Student: The target is adenosylcobinamide kinase.

Target sequence: MLVLITGGARSGKSGFAEAYAAELSDTGYYIATSQALDEEMEERIALHRTKRELDQSIFWHTVEEPVALADALQTLDRGVKATGPQVVLVDCLTLWLTNVLLSEEEPEWDKAARHRAAQRAEEAIHGLIESLLKIRHHHVLLVTNEVGSGIVPEYPLGRLYRDLAGIMNRRLAAVCQEVYLVTAGIPVELKRLQKELAAGGTKLAGETAQEHPGPELPSSSQEKGRR

Starting nanobody: DVQLVESGGGLVQPGGSLRLSCAASGFTFSRYDMGWFRQAPGKEREFIGAIFIYEGFTHYAISERGRFTISRDNSKNTLYLQMNSLRPEDTAVYYCAAGREASLLPILEEVYDYWGQGTLVTVSS

The two are predicted to dock like this:
């Protein structure tokens, strides 16, 4: 099962993602997209996250992978044992995209450099999506930030990043079975809500071509009375 | 008033180590991404690395990975830069910077709202 979890920087999305992982498995892989994790920091991250959810605790095996995320996911999926972790938490795709975009040294960020970076990022996003669709042995929880809540960039590289992040999030949302928006500590599953709203809107709208389409919810008169 | 004040600069021999500090005041430190930059004589200011409010995640310039470590202490409103294996080419004025959404593109100076005055590091041959 693929799950996308998004929200603002202080939304509570990391806490929700860990709680959800604990419902799925007793142990998990935590893929940190931070650079330069040392052994001491990895141990502190694993211990801190384990203690955070005492009633729903999960033991994390921390993996540092800032760039080659698709390869890391495939390696973990191929190495699965029947009693091993059933969940992978990727934290976070927003920084992963930054790492990919900046993974080659550029003397200056002119138009040619930005074009090369865009190609790298598009290829990496495509590769990640292909890898996710091939995962057979893990639930994968993907943490990202909501792009578009920040300042409109006045510089070309900022606009490029925003466009790539939007493309990435839209494509991930399309392939994930669940998409959560976490705001003010409250998770809302958007795909279920969209389906419920469309079905309810079809019955409530009543006056459009959608009012008469094929299969939908039971008896319209009783369901209208419930709304 | 917002202030970022770097300290801990000075003269150090090649191969040596130095820890820089950046004391912050006048804003909610824990809500800001923090970066380190440097400017060598006659050169443009260049990115060293950044630490983000999100889980304390970090990003480093490719050339600086493995030698430099960024950390922060929100209880002291202080950013740190640990520099190891210093070389003469590390001689520069070192700046700290603060931005609300620097994590997207931390190499861009435009994403940082506040800047320190800098501290000089000299690595003598």

Tutor: All structures and outcomes here are computed predictions, untested by experiment.

Student: Is the Y54F variant predicted to bind more or less avidly than the starting design?

Tutor: Far less avidly. Y54, in the binder's CDR2, hydrogen-bonds to target S14 and D91 and rests against D91 and C92. Phenylalanine lacks only the hydroxyl, yet the variant has no reliable pose, suggesting those hydrogen bonds matter.

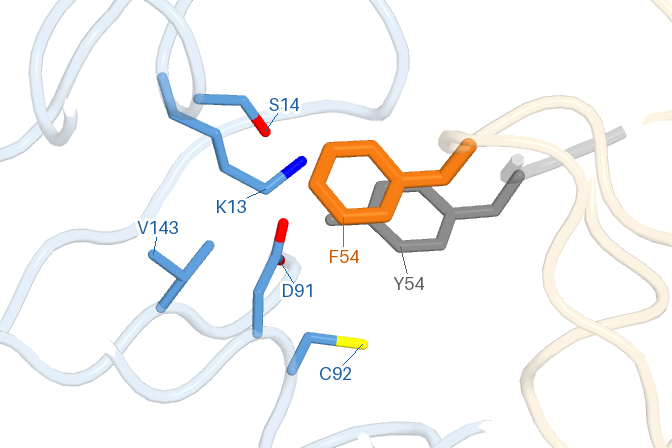
Y54F near target K13, S14, D91 and C92, with the old side chain gray, the new one orange and target residues blue. The close-ups each come from a single predicted structure, whose polar contacts are dashed; a bond that most other predictions lack is treated as absent in the text.

Student: Does L105E improve predicted binding over the running best?

Tutor: No, it declines sharply. In CDR3, L105 lies against target L157 and Y161. Glutamate leaves the placement uncertain, probably because a charge suits that hydrophobic patch poorly.

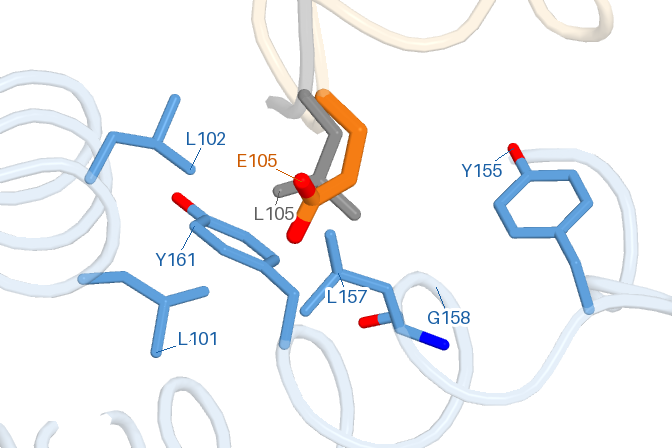
L105E laid onto the earlier design's pose, near target Y155, L157 and Y161.

Student: Predict the consequence of E55D for target engagement.

Tutor: Probably much weaker engagement. E55 in CDR2 forms salt bridges with target R49 and R52, while lying near the target's acidic E18 and D91. No dependable pose emerges with aspartate. Being a carbon shorter, it may reach the arginines less well while still feeling the repulsion.

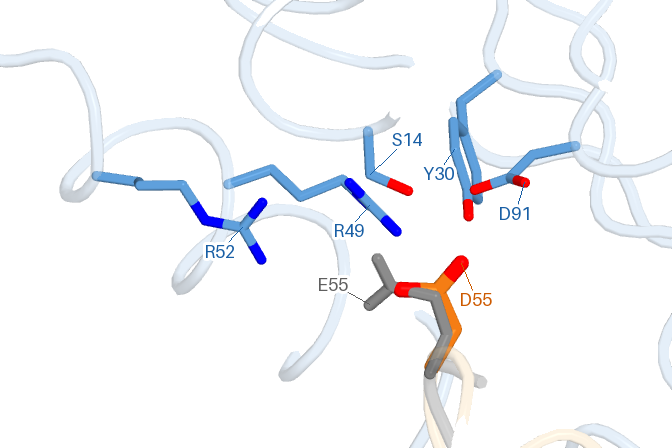
E55D laid onto the earlier design's pose, near target R49, R52 and D91.

Student: Should Y54E bind more or less avidly than the running best?

Tutor: Far less avidly, by prediction, and with no trustworthy pose. Glutamate removes the ring that sits against target D91 and C92, and plausibly brings a repelling charge up to D91.

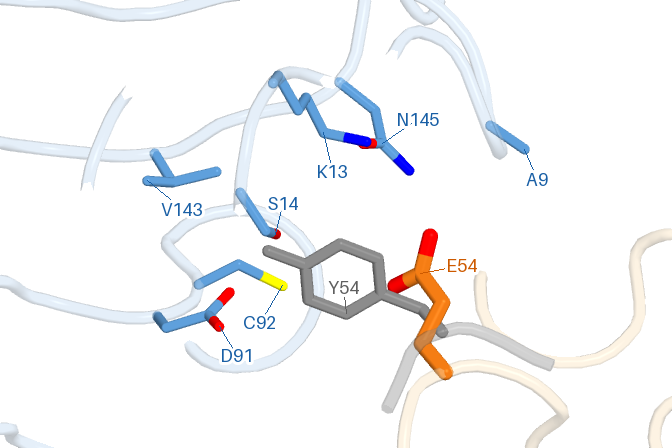
Y54E near target K13, S14, D91 and C92.

Student: Is binding expected to improve with F57H?

Tutor: No, it is expected to fall steeply. F57 in CDR2 nestles among target A32, S34, D91 and L95. The histidine variant cannot be placed reliably; its smaller, more polar ring may fill that space poorly.

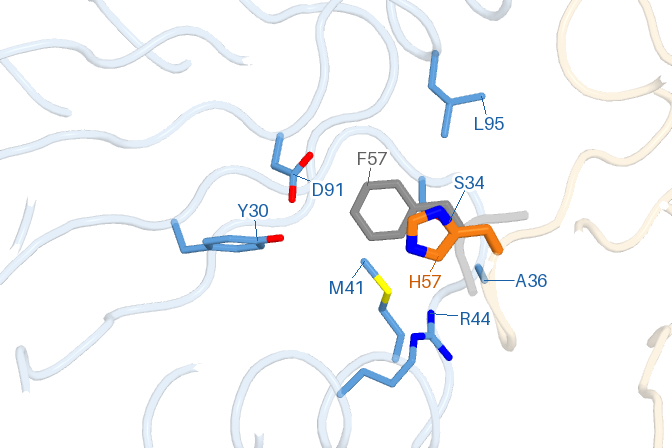
F57H near target S34, M41, D91 and L95.

Student: What would F57R do to engagement?

Tutor: Probably weaken it greatly. Arginine could in principle pair with target D91, but no convincing pose appears. A flexible, charged chain seems a poor substitute for the flat ring against target A32 and L95.

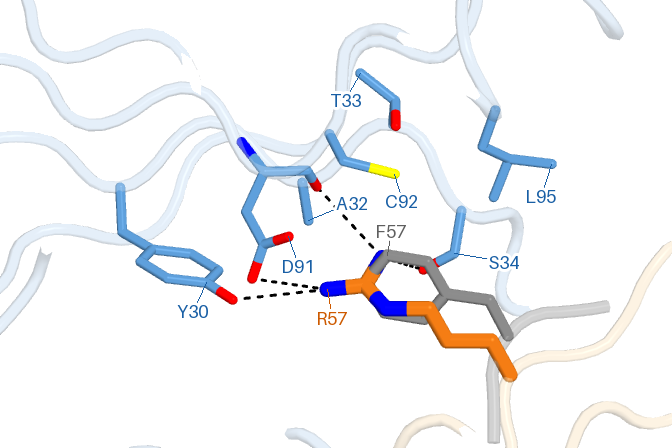
F57R near target A32, S34, D91 and L95.

Student: Is P106L predicted to bind more or less avidly?

Tutor: Much less avidly. P106 in CDR3 only grazes target T98 and L102, so contacts hardly explain why leucine leaves the pose unresolved. Proline restricts the backbone and may hold the loop in shape.

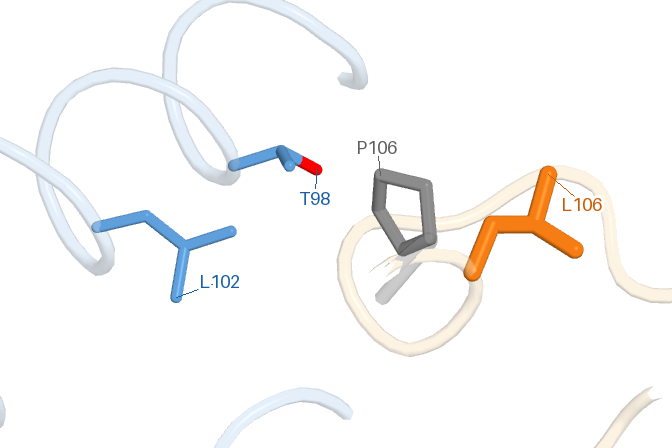
P106L laid onto the earlier design's pose, near target T98 and L102.

Student: Does F57N improve modelled binding?

Tutor: No, it declines greatly, and the binder's placement is uncertain. Small, polar asparagine presumably cannot reproduce the ring's packing against target A32, S34, D91 and L95. The starting design remains the running best.

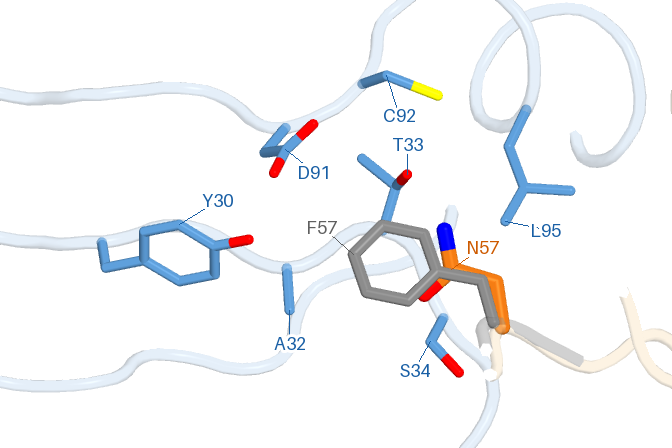
F57N near target A32, S34, D91 and L95.

Student: Predict how L104Y affects engagement.

Tutor: Probably stronger engagement. L104 in CDR3 touches target Y161 and makes a backbone hydrogen bond to target T98. Tyrosine keeps both, adds packing against target T94, N145 and V147, and hydrogen-bonds to N145, which binder Y54 now touches too. A larger ring with a polar tip appears to suit this partly polar surface. The mutation is carried forward.

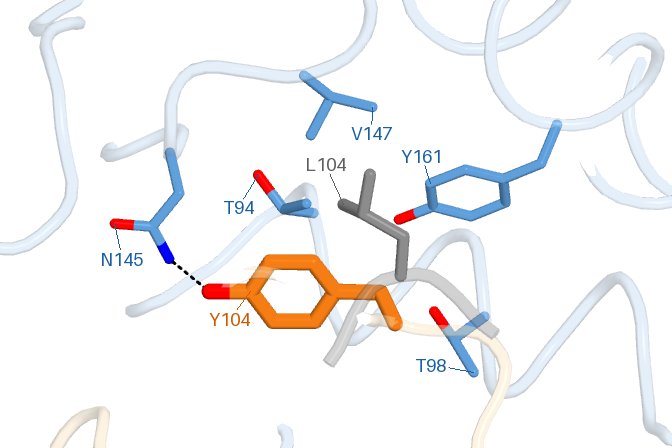
L104Y near target T94, T98, N145, V147 and Y161.

Student: With S103L added, should the design bind more or less avidly?

Tutor: More avidly, in the prediction. In the running best, binder S103 in CDR3 has no consistent target contact. Leucine settles against target T94 and L95, with a backbone hydrogen bond to target T98, and binder P106 also comes to rest on T98. Added nonpolar contact with this helix likely explains the gain. This becomes the running best.

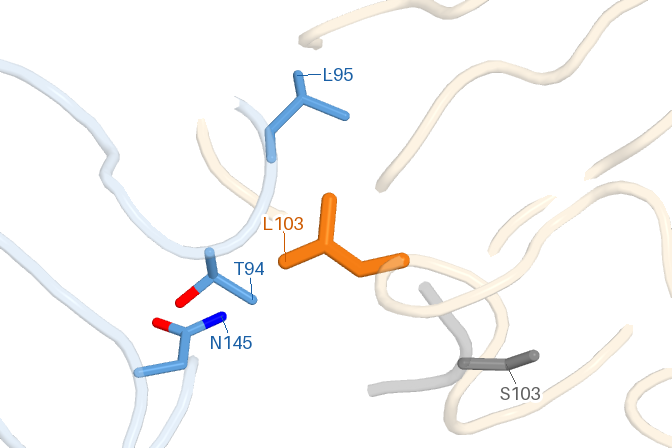
S103L near target T94, L95 and N145.

Student: Does R31D/I53A improve predicted binding over that?

Tutor: Yes, it improves. R31 in CDR1 puts a positive charge near target R10, whereas aspartate lies against R10 and forms a salt bridge. At binder position 53, in CDR2, neither isoleucine nor alanine makes lasting contact. Turning repulsion into attraction is a plausible reason, but no variant separates the mutations, so neither can take the credit alone. Both are kept.

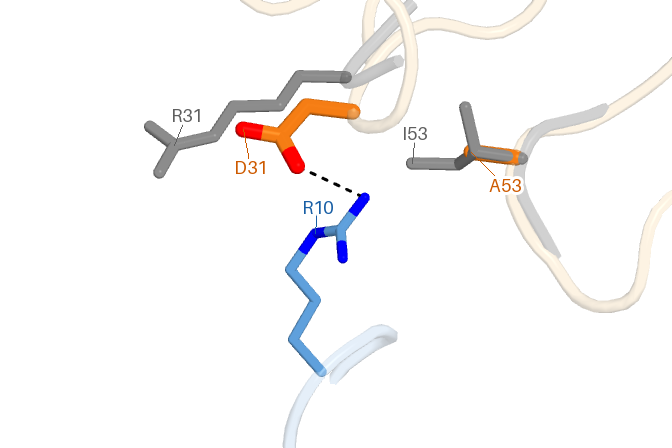
R31D/I53A, shown with target R10.

Student: What is the likely consequence of L103N for engagement?

Tutor: Probably weaker engagement. Asparagine retains the backbone hydrogen bond to target T98 but loses the packing that leucine now has against target T94, L95 and N145. The two are similar in size, so nonpolar character seems to count. Leucine stays.

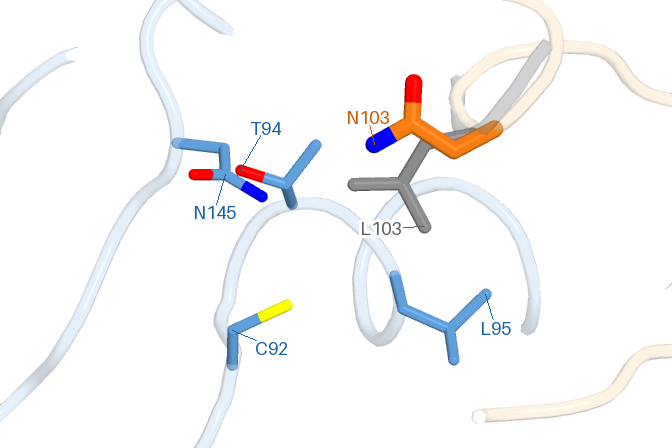
L103N near target C92, T94, L95 and N145.

Student: Is P106V expected to bind more or less avidly than the running best?

Tutor: Far less avidly, as modelled. Valine loses proline's contact with target T98, and binder L103 loses its packing against target T94 and L95 and its backbone bond to T98. Binder L108 now meets target Y155 and L157, and binder V111 meets Y155, without making up the loss. This suggests that CDR3 shifts without its proline, which is retained.

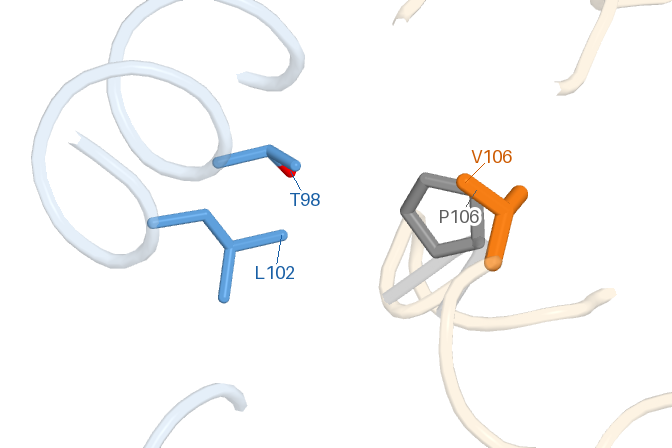
P106V near target T98 and L102.

Student: Does Y104G improve predicted binding?

Tutor: No, it is about on a par, so tyrosine stays. In the running best, Y104 shows only its backbone bond to target T98 and contact with target Y161. Glycine keeps the bond and loses the contact, while binder Y54 gains one with target A9. Perhaps the ring matters less once binder L103 covers target T94 and N145.

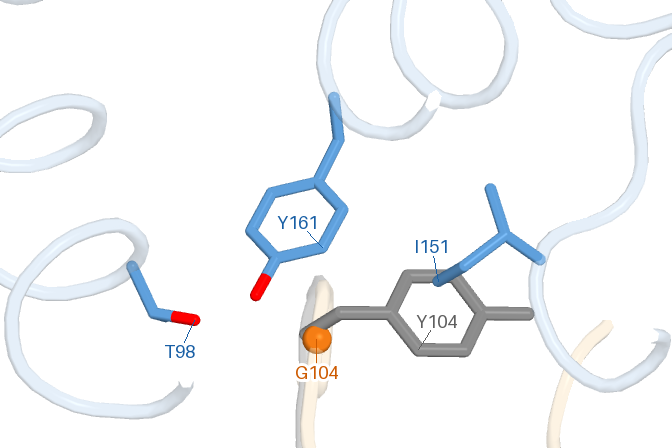
Y104G near target T98, I151 and Y161.

Student: Which design is best overall?

Tutor: The one carrying R31D/I53A/S103L/L104Y. It is predicted to bind far better than the start, and its interface is modelled with confidence.

Final sequence: DVQLVESGGGLVQPGGSLRLSCAASGFTFSDYDMGWFRQAPGKEREFIGAIFAYEGFTHYAISERGRFTISRDNSKNTLYLQMNSLRPEDTAVYYCAAGREALYLPILEEVYDYWGQGTLVTVSS

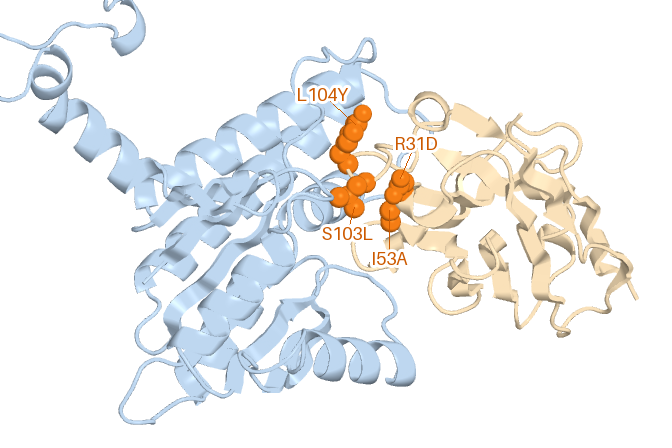
The whole final complex, with the target pale blue, the binder pale orange and side chains that differ from the start as orange spheres.

Student: What does this target want from a binder?

Tutor: In CDR2, the predictions favor tyrosine at 54, hydrogen-bonding to target S14 and D91, and phenylalanine at 57, against target A32 and L95. They prefer glutamate to aspartate at 55, although the reason is uncertain: in the final design, E55 hydrogen-bonds to target S14 and no longer shows its salt bridges.

In CDR3, they favor leucine at 103 against target T94 and L95, leucine at 105 against target L157 and Y161, and proline at 106, probably for loop shape. Binder positions 103 and 104 both bond to target T98 through the backbone. Tyrosine beats leucine at 104 in the starting design, but glycine does about as well as tyrosine in the final one. In CDR1, aspartate at 31 facing target R10 is favored, with evidence only alongside I53A.

They argue against removing the hydroxyl or ring at binder position 54, putting polar or charged side chains at 57, placing asparagine at 103 or an acid at 105, and exchanging the proline at 106 for a branched hydrophobic residue.